# Editing an antibody Fv against a Marinobacterium DUF4426 protein

The target was a DUF4426 domain-containing protein from an unclassified Marinobacterium.

Target sequence: MKKQVTASLFAGSLALVSIGVWAEDCKVKTYVSASEELSEHVADLYGFERKPSLGYLTITCVDPVTFGSYQFEDPKVRVSGSTGDVVLEMREFYEGMRIMYTANFPFTHGEVTRFSVVTDLKETDAQLNHQFEQRLFNR

Starting Fv, with heavy (H:) and light (L:) chains each numbered sequentially: VH: EVQLVESGGNLVQPGGSLRLSCEVSGFTVSSYYMSWVRQAPGQGLEWLSIIFKSGITFYAESVKDRFTISRPDSKNTLYLQMNSLRAEDTGTYFCARDRERTAGLMDVWGQGTTVTVSS VL: DIQMTQSPSSLSASVGDRVTITCQASQDIDKYLNWYQQKPGKAPKLLIYGASTLHTGVSSKFSGSGSGTHFTLTISSLQPEDIATYYCQQYYSSPLSFGGGTKVEIK

Modelled complex:
């Protein structure tokens, strides 16, 4: 099965595009999946359980020219669903030569789960502020 | 001015040990990802090891468990400890600095130090 | 592990010729590919990174292209100072790996 990453755009009004967003030093990549969709090998590699209503996400931010990974300063993700919000600390891990950040999160079958990541980027003056959403399913 | 200077290459018997040094100037070694690469006589380049800014290390399978990359904070120097040396470890050893934030993008190189493993 | 296969292993061309060297990865590496030049007795020198971006101070006669598994380095007009061995190298995953090299000579 192929996994998809969905980026949500901000409001459709054009006028006040934030300069901070265009001052961002890196290209954001996210990956979100229900834990039951992980292969057994991948789940073991990352220490994730495969069970109903548990998801995982990864996020990285890479230089668009060199593809080098930015490190995040104490990153957290706010995960929002029909039953409320949870704020999770993300952990750093390495995939190949890339630095990535991950968290496990609860979700409700068939409903949209929303994510908000805000973090300073180490060794820069930049901040990452990224929101996205995904509909997730058990089975 | 950025410079990397390798030293410690020598003639050694099989099973022996050597410690290579890479003295850097013009930057702080812990602020960059740093790599070791070797080249056997008349052969191609072989990547050996990298140390990340975080201190996490990776090794080529051919040297894993025999070689150790390190960078003690107090010395601004990259090291490669080489144990259980074999004839196939013979070659020129380069240290390289990776571009800021980009592991594996080796943009500054030393001139190398020669290791010969022979009876 | 990712194998990098270069071809040809050696070539001879005339001054002014356009030279093309290819590199193939055993799996998709996106654009995580560098090209290096090494002259006899010298350390390697970075030419191109990210498959197609010219490193600072490198002549624009060098160009790179490709994505995924197939990559090329082109020398637009070969000159005596370009006699060297050229290496591709992936930086997508550990272990890092180089191609076997392409030795370029002038007829």
């Amino acid at each position: 099965m192929k996994k998809q990453v969905t980026a949500s755009l901000f409001a459709g009004s054009l006028a006040l595009v934030s300069i901070g967003v265009w001052a961002e030093d890196c290209k954001v990549k996210t990956y979100v999946s229900a834990s039951e969709e992980l292969s057994e090998h991948v789940a073991d590699l990352y220490g994730f359980e495969r069970k109903p209503s548990l998801g995982y996400l990864t996020i990285t931010c890479v230089d668009p020219v060199t593809f080098g990974s930015y490190q995040f300063e104490d990153p957290k993700v706010r995960v929002s669903g029909s039953t409320g919000d949870v704020v999770l600390e993300m952990r750093e891990f390495y995939e190949g030569m890339r630095i990535m950040y991950t968290a496990n999160f609860p979700f409700t079958h068939g409903e949209v789960t929303r994510f908000s990541v805000v973090t300073d980027l180490k060794e820069t003056d930049a901040q990452l502020n990224h929101q996205f959403e995904q509909r997730l399913f058990n089975r | 001015e950025v410079q990397l200077v390798e030293s410690g290459g020598n003639l050694v018997q099989p099973g022996g040990s050597l410690r290579l040094s890479c003295e850097v100037s013009g930057f702080t070694v812990s602020s960059y990802y740093m790599s070791w690469v070797r080249q056997a006589p008349g052969q191609g380049l072989e990547w050996l090891s990298i140390i990340f800014k975080s201190g996490i290390t990776f090794y080529a399978e051919s040297v894993k468990d025999r070689f150790t990359i390190s960078r003690p904070d107090s010395k601004n120097t990259l090291y490669l400890q080489m144990n259980s040396l074999r004839a196939e470890d013979t070659g020129t050893y380069f240290c390289a600095r990776d571009r800021e934030r980009t592991a594996g993008l080796m943009d500054v190189w030393g001139q190398g130090t020669t290791v010969t493993v022979s009876s | 592990d990712i194998q990098m296969t270069q071809s040809p292993s050696s070539l001879s061309a005339s001054v002014g010729d356009r030279v093309t060297i290819t590199c193939q990865a055993s799996q998709d590496i996106d654009k995580y590919l560098n090209w290096y030049q090494q002259k006899p007795g010298k350390a390697p020198k970075l030419l191109i990174y990210g498959a197609s971006t010219l490193h600072t101070g490198v002549s624009s006669k060098f160009s790179g292209s490709g994505s995924g598994t197939h990559f090329t380095l082109t020398i637009s007009s070969l000159q005596p100072e370009d006699i060297a061995t050229y290496y591709c190298q992936q930086y997508y995953s550990s272990p890092l790996s180089f191609g076997g090299g392409t030795k370029v000579e002038i007829k």

Every structure and binding outcome described here was predicted by computation, and none was measured.

## CDR-H3 and the light chain at the target's V65–Y70 loop

Trial 1, H:T102H + L:Y32V + L:G50M, was predicted to be strongly deleterious relative to the starting design. H:T102 had hydrogen-bonded to target T66 (target residues carry no prefix) and rested against T66 and G68, while L:Y32 lay against F67. L:G50 had grazed V65 and F67, perhaps leaving little room for methionine. The variant could not be placed reliably on the target, so its own contacts were unknown.

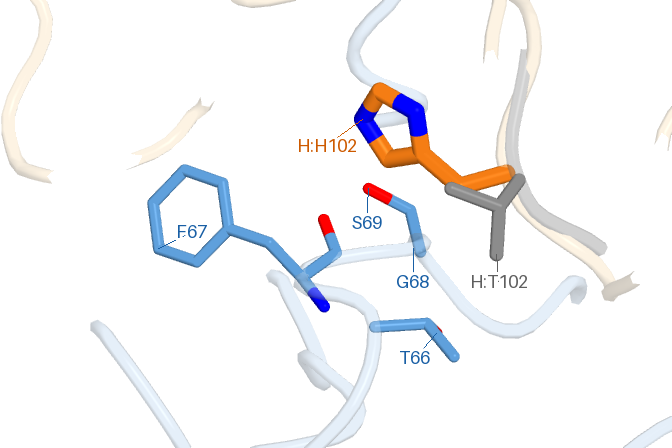
H:T102H beside target T66, F67, G68 and S69, with the old side chain gray, the new one orange and target residues blue. Here and below, any dashes link polar atoms that lie close in one sampled model; a bond that most other predictions lack is treated as absent in the text.

In trial 2, H:R101L + L:Y91I + L:Y92N was predicted to be very harmful, and no dependable complex emerged. Originally, H:R101 had formed a backbone-to-backbone hydrogen bond with S69, L:Y91 had bonded to the T66 backbone, and the backbone of L:Y92 to R98. Backbone bonds can survive a substitution, but isoleucine cannot replace a tyrosine hydroxyl, which made L:Y91I a plausible contributor.

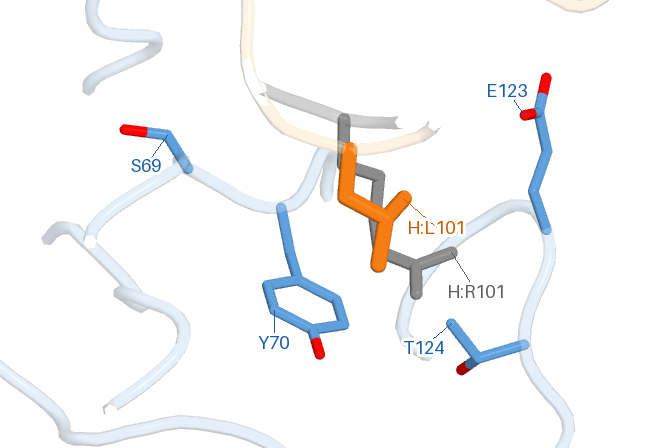
H:R101L with target S69, Y70, E123 and T124.

Trial 3 combined H:S54N + H:T102P + L:G50Q and was predicted to be severely deleterious. The edits altered the hydrogen-bonding partners of Y94 (H:S54) and T66 (H:T102) and added bulk near V65 and F67. Proline lacks a hydroxyl and restricts the backbone, so it may have disturbed CDR-H3, although the binding geometry was too uncertain to tell.

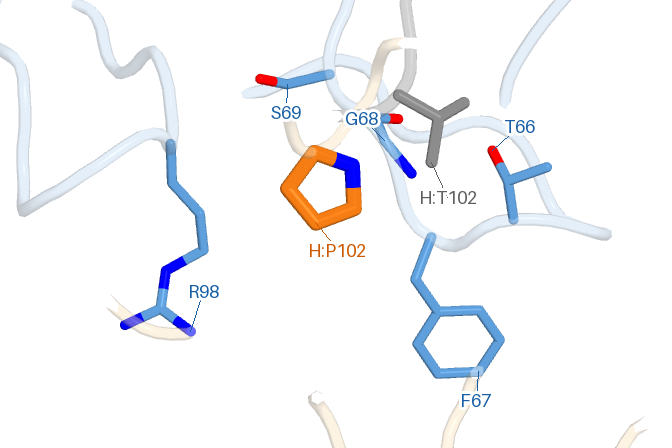
H:T102P near target T66 through S69 and R98.

The edits of trial 4, H:Y33M + L:K31D + L:S94Y, were predicted to be highly harmful. L:K31 had leaned on F67, whereas H:Y33 had only brushed S69 and I99, and L:S94 had skimmed G96 and M97. A carboxylate beside a phenyl ring or a tyrosine in a small space could have been costly, but no trustworthy arrangement was available to check.

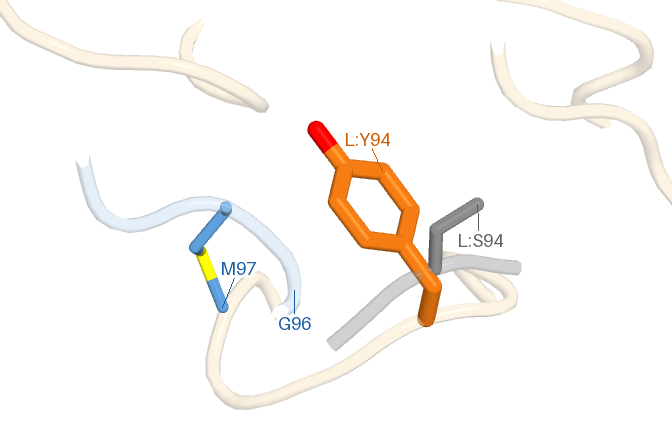
L:S94Y next to target G96 and M97.

Trial 5, H:R99H + L:Y91I + L:S94Q, was predicted to be deleterious. H:H99 made closer contact with T66, as did L:Q94 with G96 and M97. Elsewhere, H:R101 gained a salt bridge to D63 and H:T102 a hydrogen bond to the G68 backbone. However, L:I91 lost the tyrosine's bond to the T66 backbone, and H:A103 came away from M97. These losses apparently outweighed the gains.

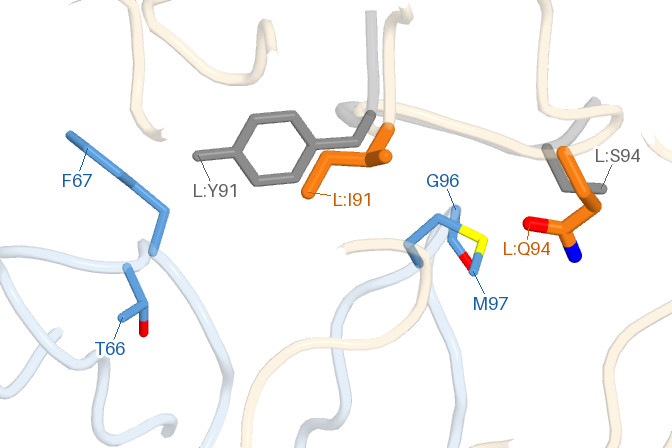
L:S94Q and L:Y91I with target T66, F67, G96 and M97.

For trial 6, H:R101Q + H:A103K + L:L96K was predicted to be strongly harmful, with no credible placement on the target. H:R101 had lain along S69 and Y70, and both H:A103 and L:L96 had offered nonpolar surfaces to M97. Lysines there would probably have had to bury their charges beside a hydrophobic methionine. The starting design remained the running best.

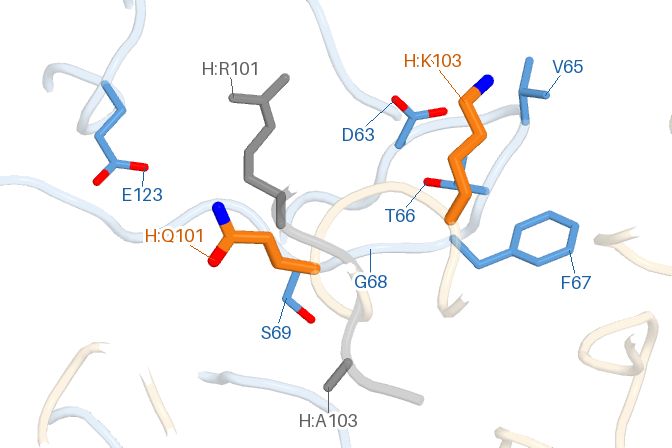
H:R101Q and H:A103K, overlaid on the earlier design's pose, with target D63, V65 through S69 and E123.

## CDR-H2 and the light-chain loops near target Y94, V65 and R98

Trial 7, H:I56V + L:K31G + L:T53N, was predicted to be beneficial and became the running best. H:V56 preserved the contact with Y94, while L:G31 gave up most of the lysine's contact with F67. L:N53 still rested on V65 and now also hydrogen-bonded to its backbone. Asparagine's amide reaches farther than threonine's hydroxyl, which may explain the gain, although that edit was not tested alone.

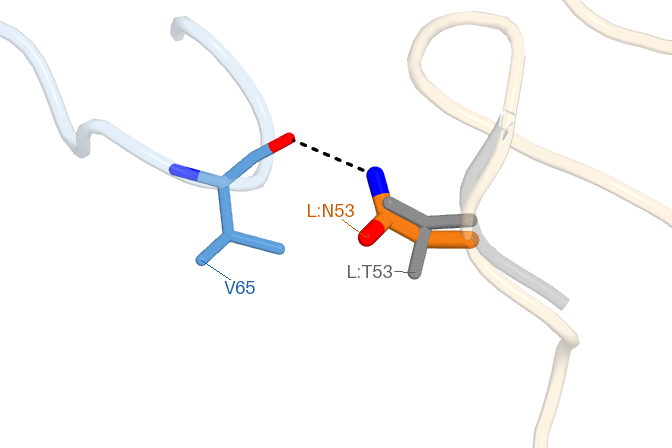
L:T53N beside target V65.

Built on that design, L:N53F + L:Y92P + L:S94V was predicted to be severely harmful in trial 8. No reliable complex was obtained, leaving only chemical inference. Phenylalanine could not reproduce the amide's bond to V65, proline may have distorted the backbone through which L:Y92 engaged R98, and valine added a branched side chain near G96 and M97.

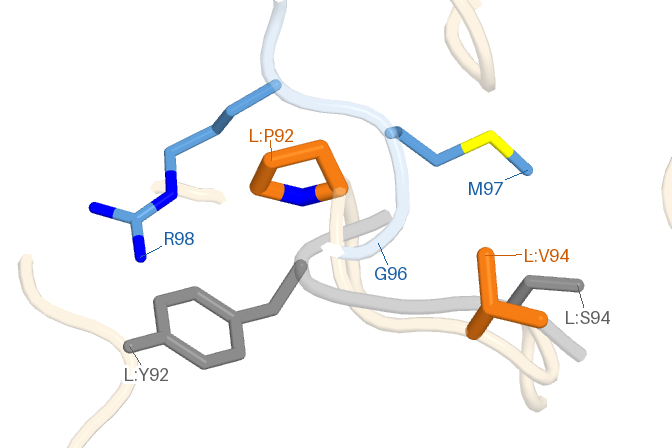
L:Y92P and L:S94V with target G96, M97 and R98.

Trial 9 introduced H:Y33L + H:F52Y + H:F58Y, which was predicted to be harmful. H:Y52 stayed against Y94 and I99 but exchanged packing with M97 for a hydrogen bond to its backbone. H:Y58 kept the contact with Y94, and H:L33 made no lasting contact. H:R101 settled onto G68 and S69, while L:N53 disengaged from V65. Poorer nonpolar coverage of M97 was one possible cost.

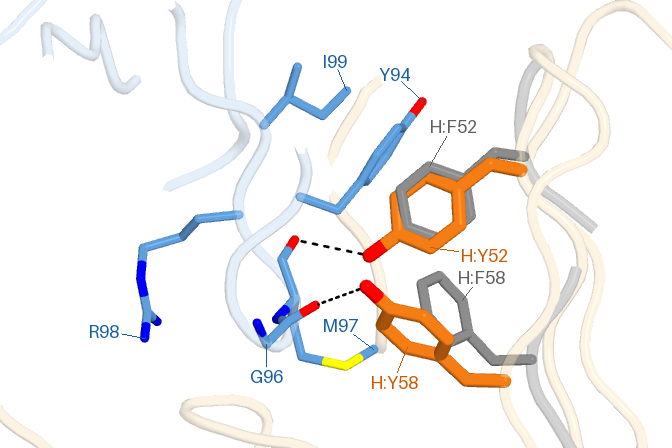
H:F52Y and H:F58Y near target Y94 and G96 through I99.

In trial 10, H:K53R + H:V56T + L:Y92F was predicted to be deleterious. H:R53 retained the salt bridge to E123 without the lysine's close packing, H:T56 added a hydrogen bond to Y94, and L:F92 engaged R98 as the tyrosine had. These small differences did not clearly explain the decline.

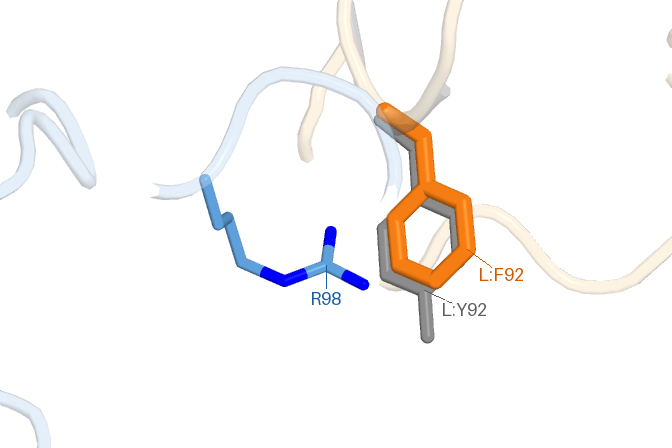
L:Y92F alongside target R98.

Trial 11, H:F58Q + H:R101L + L:Y92V, was predicted to be neutral and was not carried forward. H:Q58 traded contact with Y94 for a hydrogen bond to the G96 backbone. H:L101 remained on Y70 but lost the bond to S69, and L:V92 still touched R98 while its backbone bond shifted to M97. Since H:R101L was tolerated in this combination, it seemed unlikely to account for trial 2 alone.

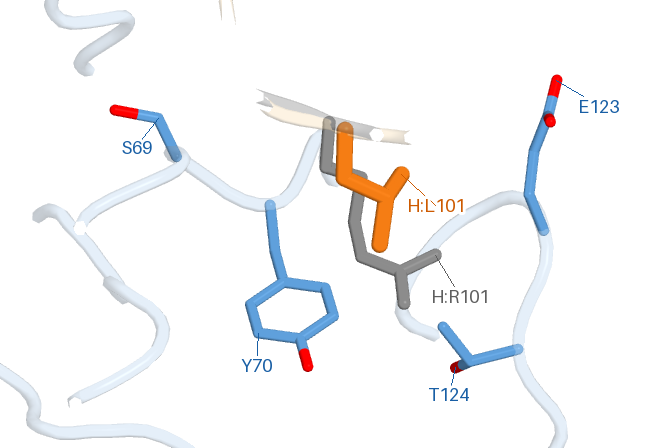
H:R101L among target S69, Y70, E123 and T124.

## The heavy chain at target Q71, Y94–I99 and E123

The edits of trial 12, H:S54M + H:D107E + L:H55Q, were predicted to be helpful and entered the running best. H:M54 gave up the serine's hydrogen bond to Y94 and reached Q71 with its longer side chain, while H:F52 lost contact with I99. Neither of the other positions consistently touched the target before or after editing. The Q71 contact may have helped, but indirect effects could not be excluded.

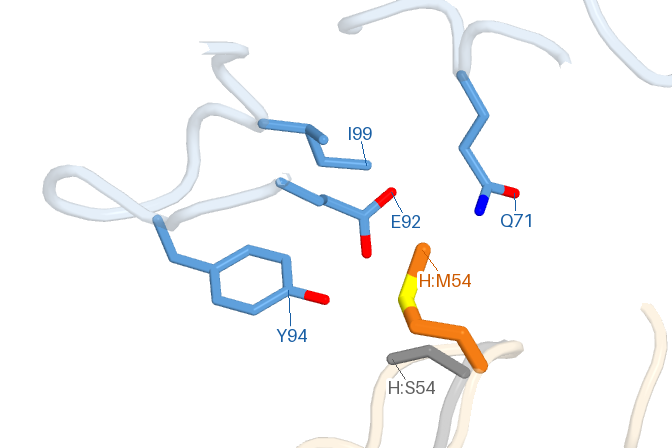
H:S54M with target Q71, E92, Y94 and I99.

Trial 13, H:S31D + H:M54K + H:R101Y, was predicted to be harmful. H:K54 stayed on Q71 and formed a salt bridge with E92, but also approached the positive K122. H:D31 put negative charge near E123, where serine had made no stable contact. H:Y101 kept Y70, reached T124 and bonded to the E123 backbone instead of S69. Repulsion on this surface of mixed charge may have outweighed the new interactions.

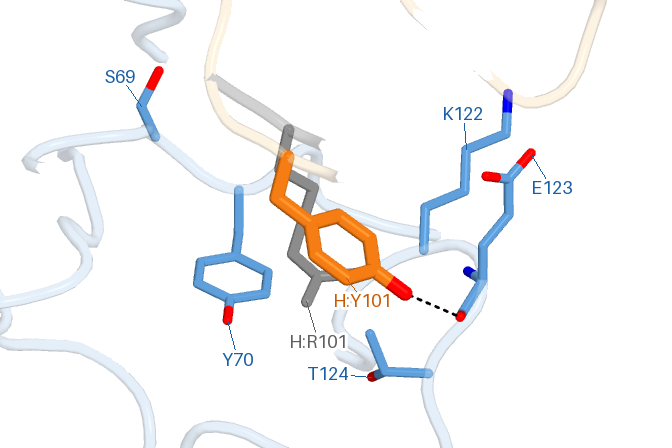
H:R101Y near target S69, Y70, K122, E123 and T124.

In trial 14, H:Y33I + H:F52W + H:M54A was predicted to be beneficial and replaced the running best. Where H:F52 had covered Y94 and M97, H:W52 also spanned R98 and I99 and hydrogen-bonded to the G96 backbone. H:A54 left Q71, and H:I33 had no persistent contact. H:F58 gained contact with G96 and H:R101 with G68 and S69, although L:N53 released V65 and L:Y32 released R98. The broad indole, with its NH donor, plausibly drove the gain, and its smaller neighbours may have made room for it.

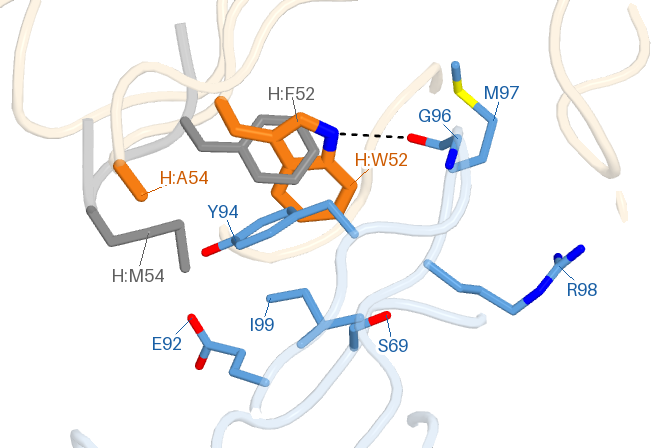
H:F52W and H:M54A with target S69, E92, Y94 and G96 through I99.

## The surface around target T66, F67 and R98

Trial 15, H:T102I + L:G31D + L:S93R, was predicted to be strongly deleterious. H:I102 still lay against T66 and G68 but lacked the hydroxyl that had bonded to T66, and H:R101 lost its packing against G68 and S69. L:D31 pressed a carboxylate-bearing side chain against F67, which glycine had only grazed. L:R93, replacing a serine that had brushed M97, brought positive charge close to R98. Any of these changes could have contributed.

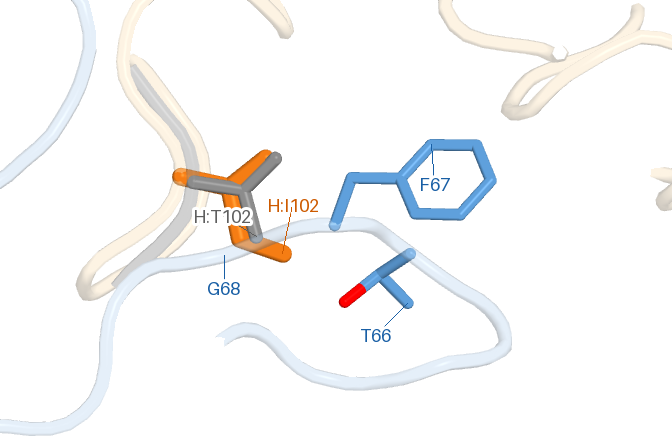
H:T102I beside target T66, F67 and G68.

## The interface as a whole

The best design overall came from trial 14 and was predicted to be far better than the start. It carried H:Y33I + H:F52W + H:S54A + H:I56V + H:D107E + L:K31G + L:T53N + L:H55Q.

Final sequence: VH: EVQLVESGGNLVQPGGSLRLSCEVSGFTVSSYIMSWVRQAPGQGLEWLSIIWKAGVTFYAESVKDRFTISRPDSKNTLYLQMNSLRAEDTGTYFCARDRERTAGLMEVWGQGTTVTVSS VL: DIQMTQSPSSLSASVGDRVTITCQASQDIDGYLNWYQQKPGKAPKLLIYGASNLQTGVSSKFSGSGSGTHFTLTISSLQPEDIATYYCQQYYSSPLSFGGGTKVEIK

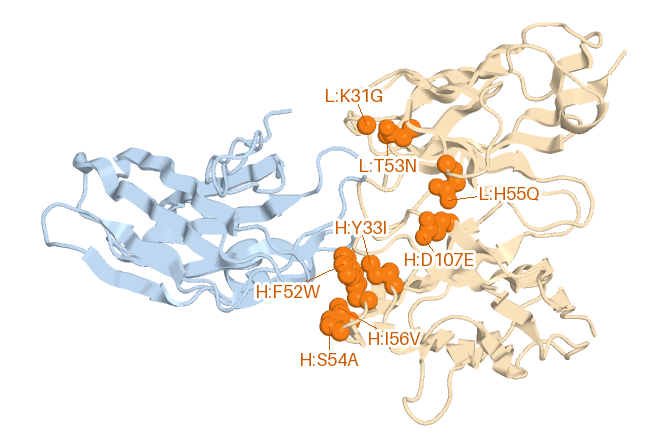
The final complex, with the target pale blue, the binder pale orange and side chains that differ from the start as orange spheres.

Because edits were always made in groups, preferences at single positions remained inferences. At the target's Y94–I99 segment, the predictions favored a nonpolar, aromatic surface. H:W52 spanned the segment, H:V56 and H:F58 met Y94, and H:I50, H:A103 and L:L96 surrounded M97. The hydrogen bond from H:S54 to Y94 was dispensable.

At the V65–Y70 loop, they favored hydroxyl-bearing side chains, H:T102 and L:Y91, bonded to T66. Every trial that replaced either was predicted to be harmful. Aromatic support came from L:Y32 on F67 and L:Y49 on T66. H:R101 and L:Y92 bonded to S69 and R98 through their backbones and tolerated aliphatic replacements in one combination. Salt bridges from H:K53 to E123 and from L:D30 to K27 completed the modelled interface.

The predictions disfavored combinations that enlarged L:G50 or L:S94, put proline in the contacting loops, placed charge against M97 or F67, or added like charge near R98, K122 or E123.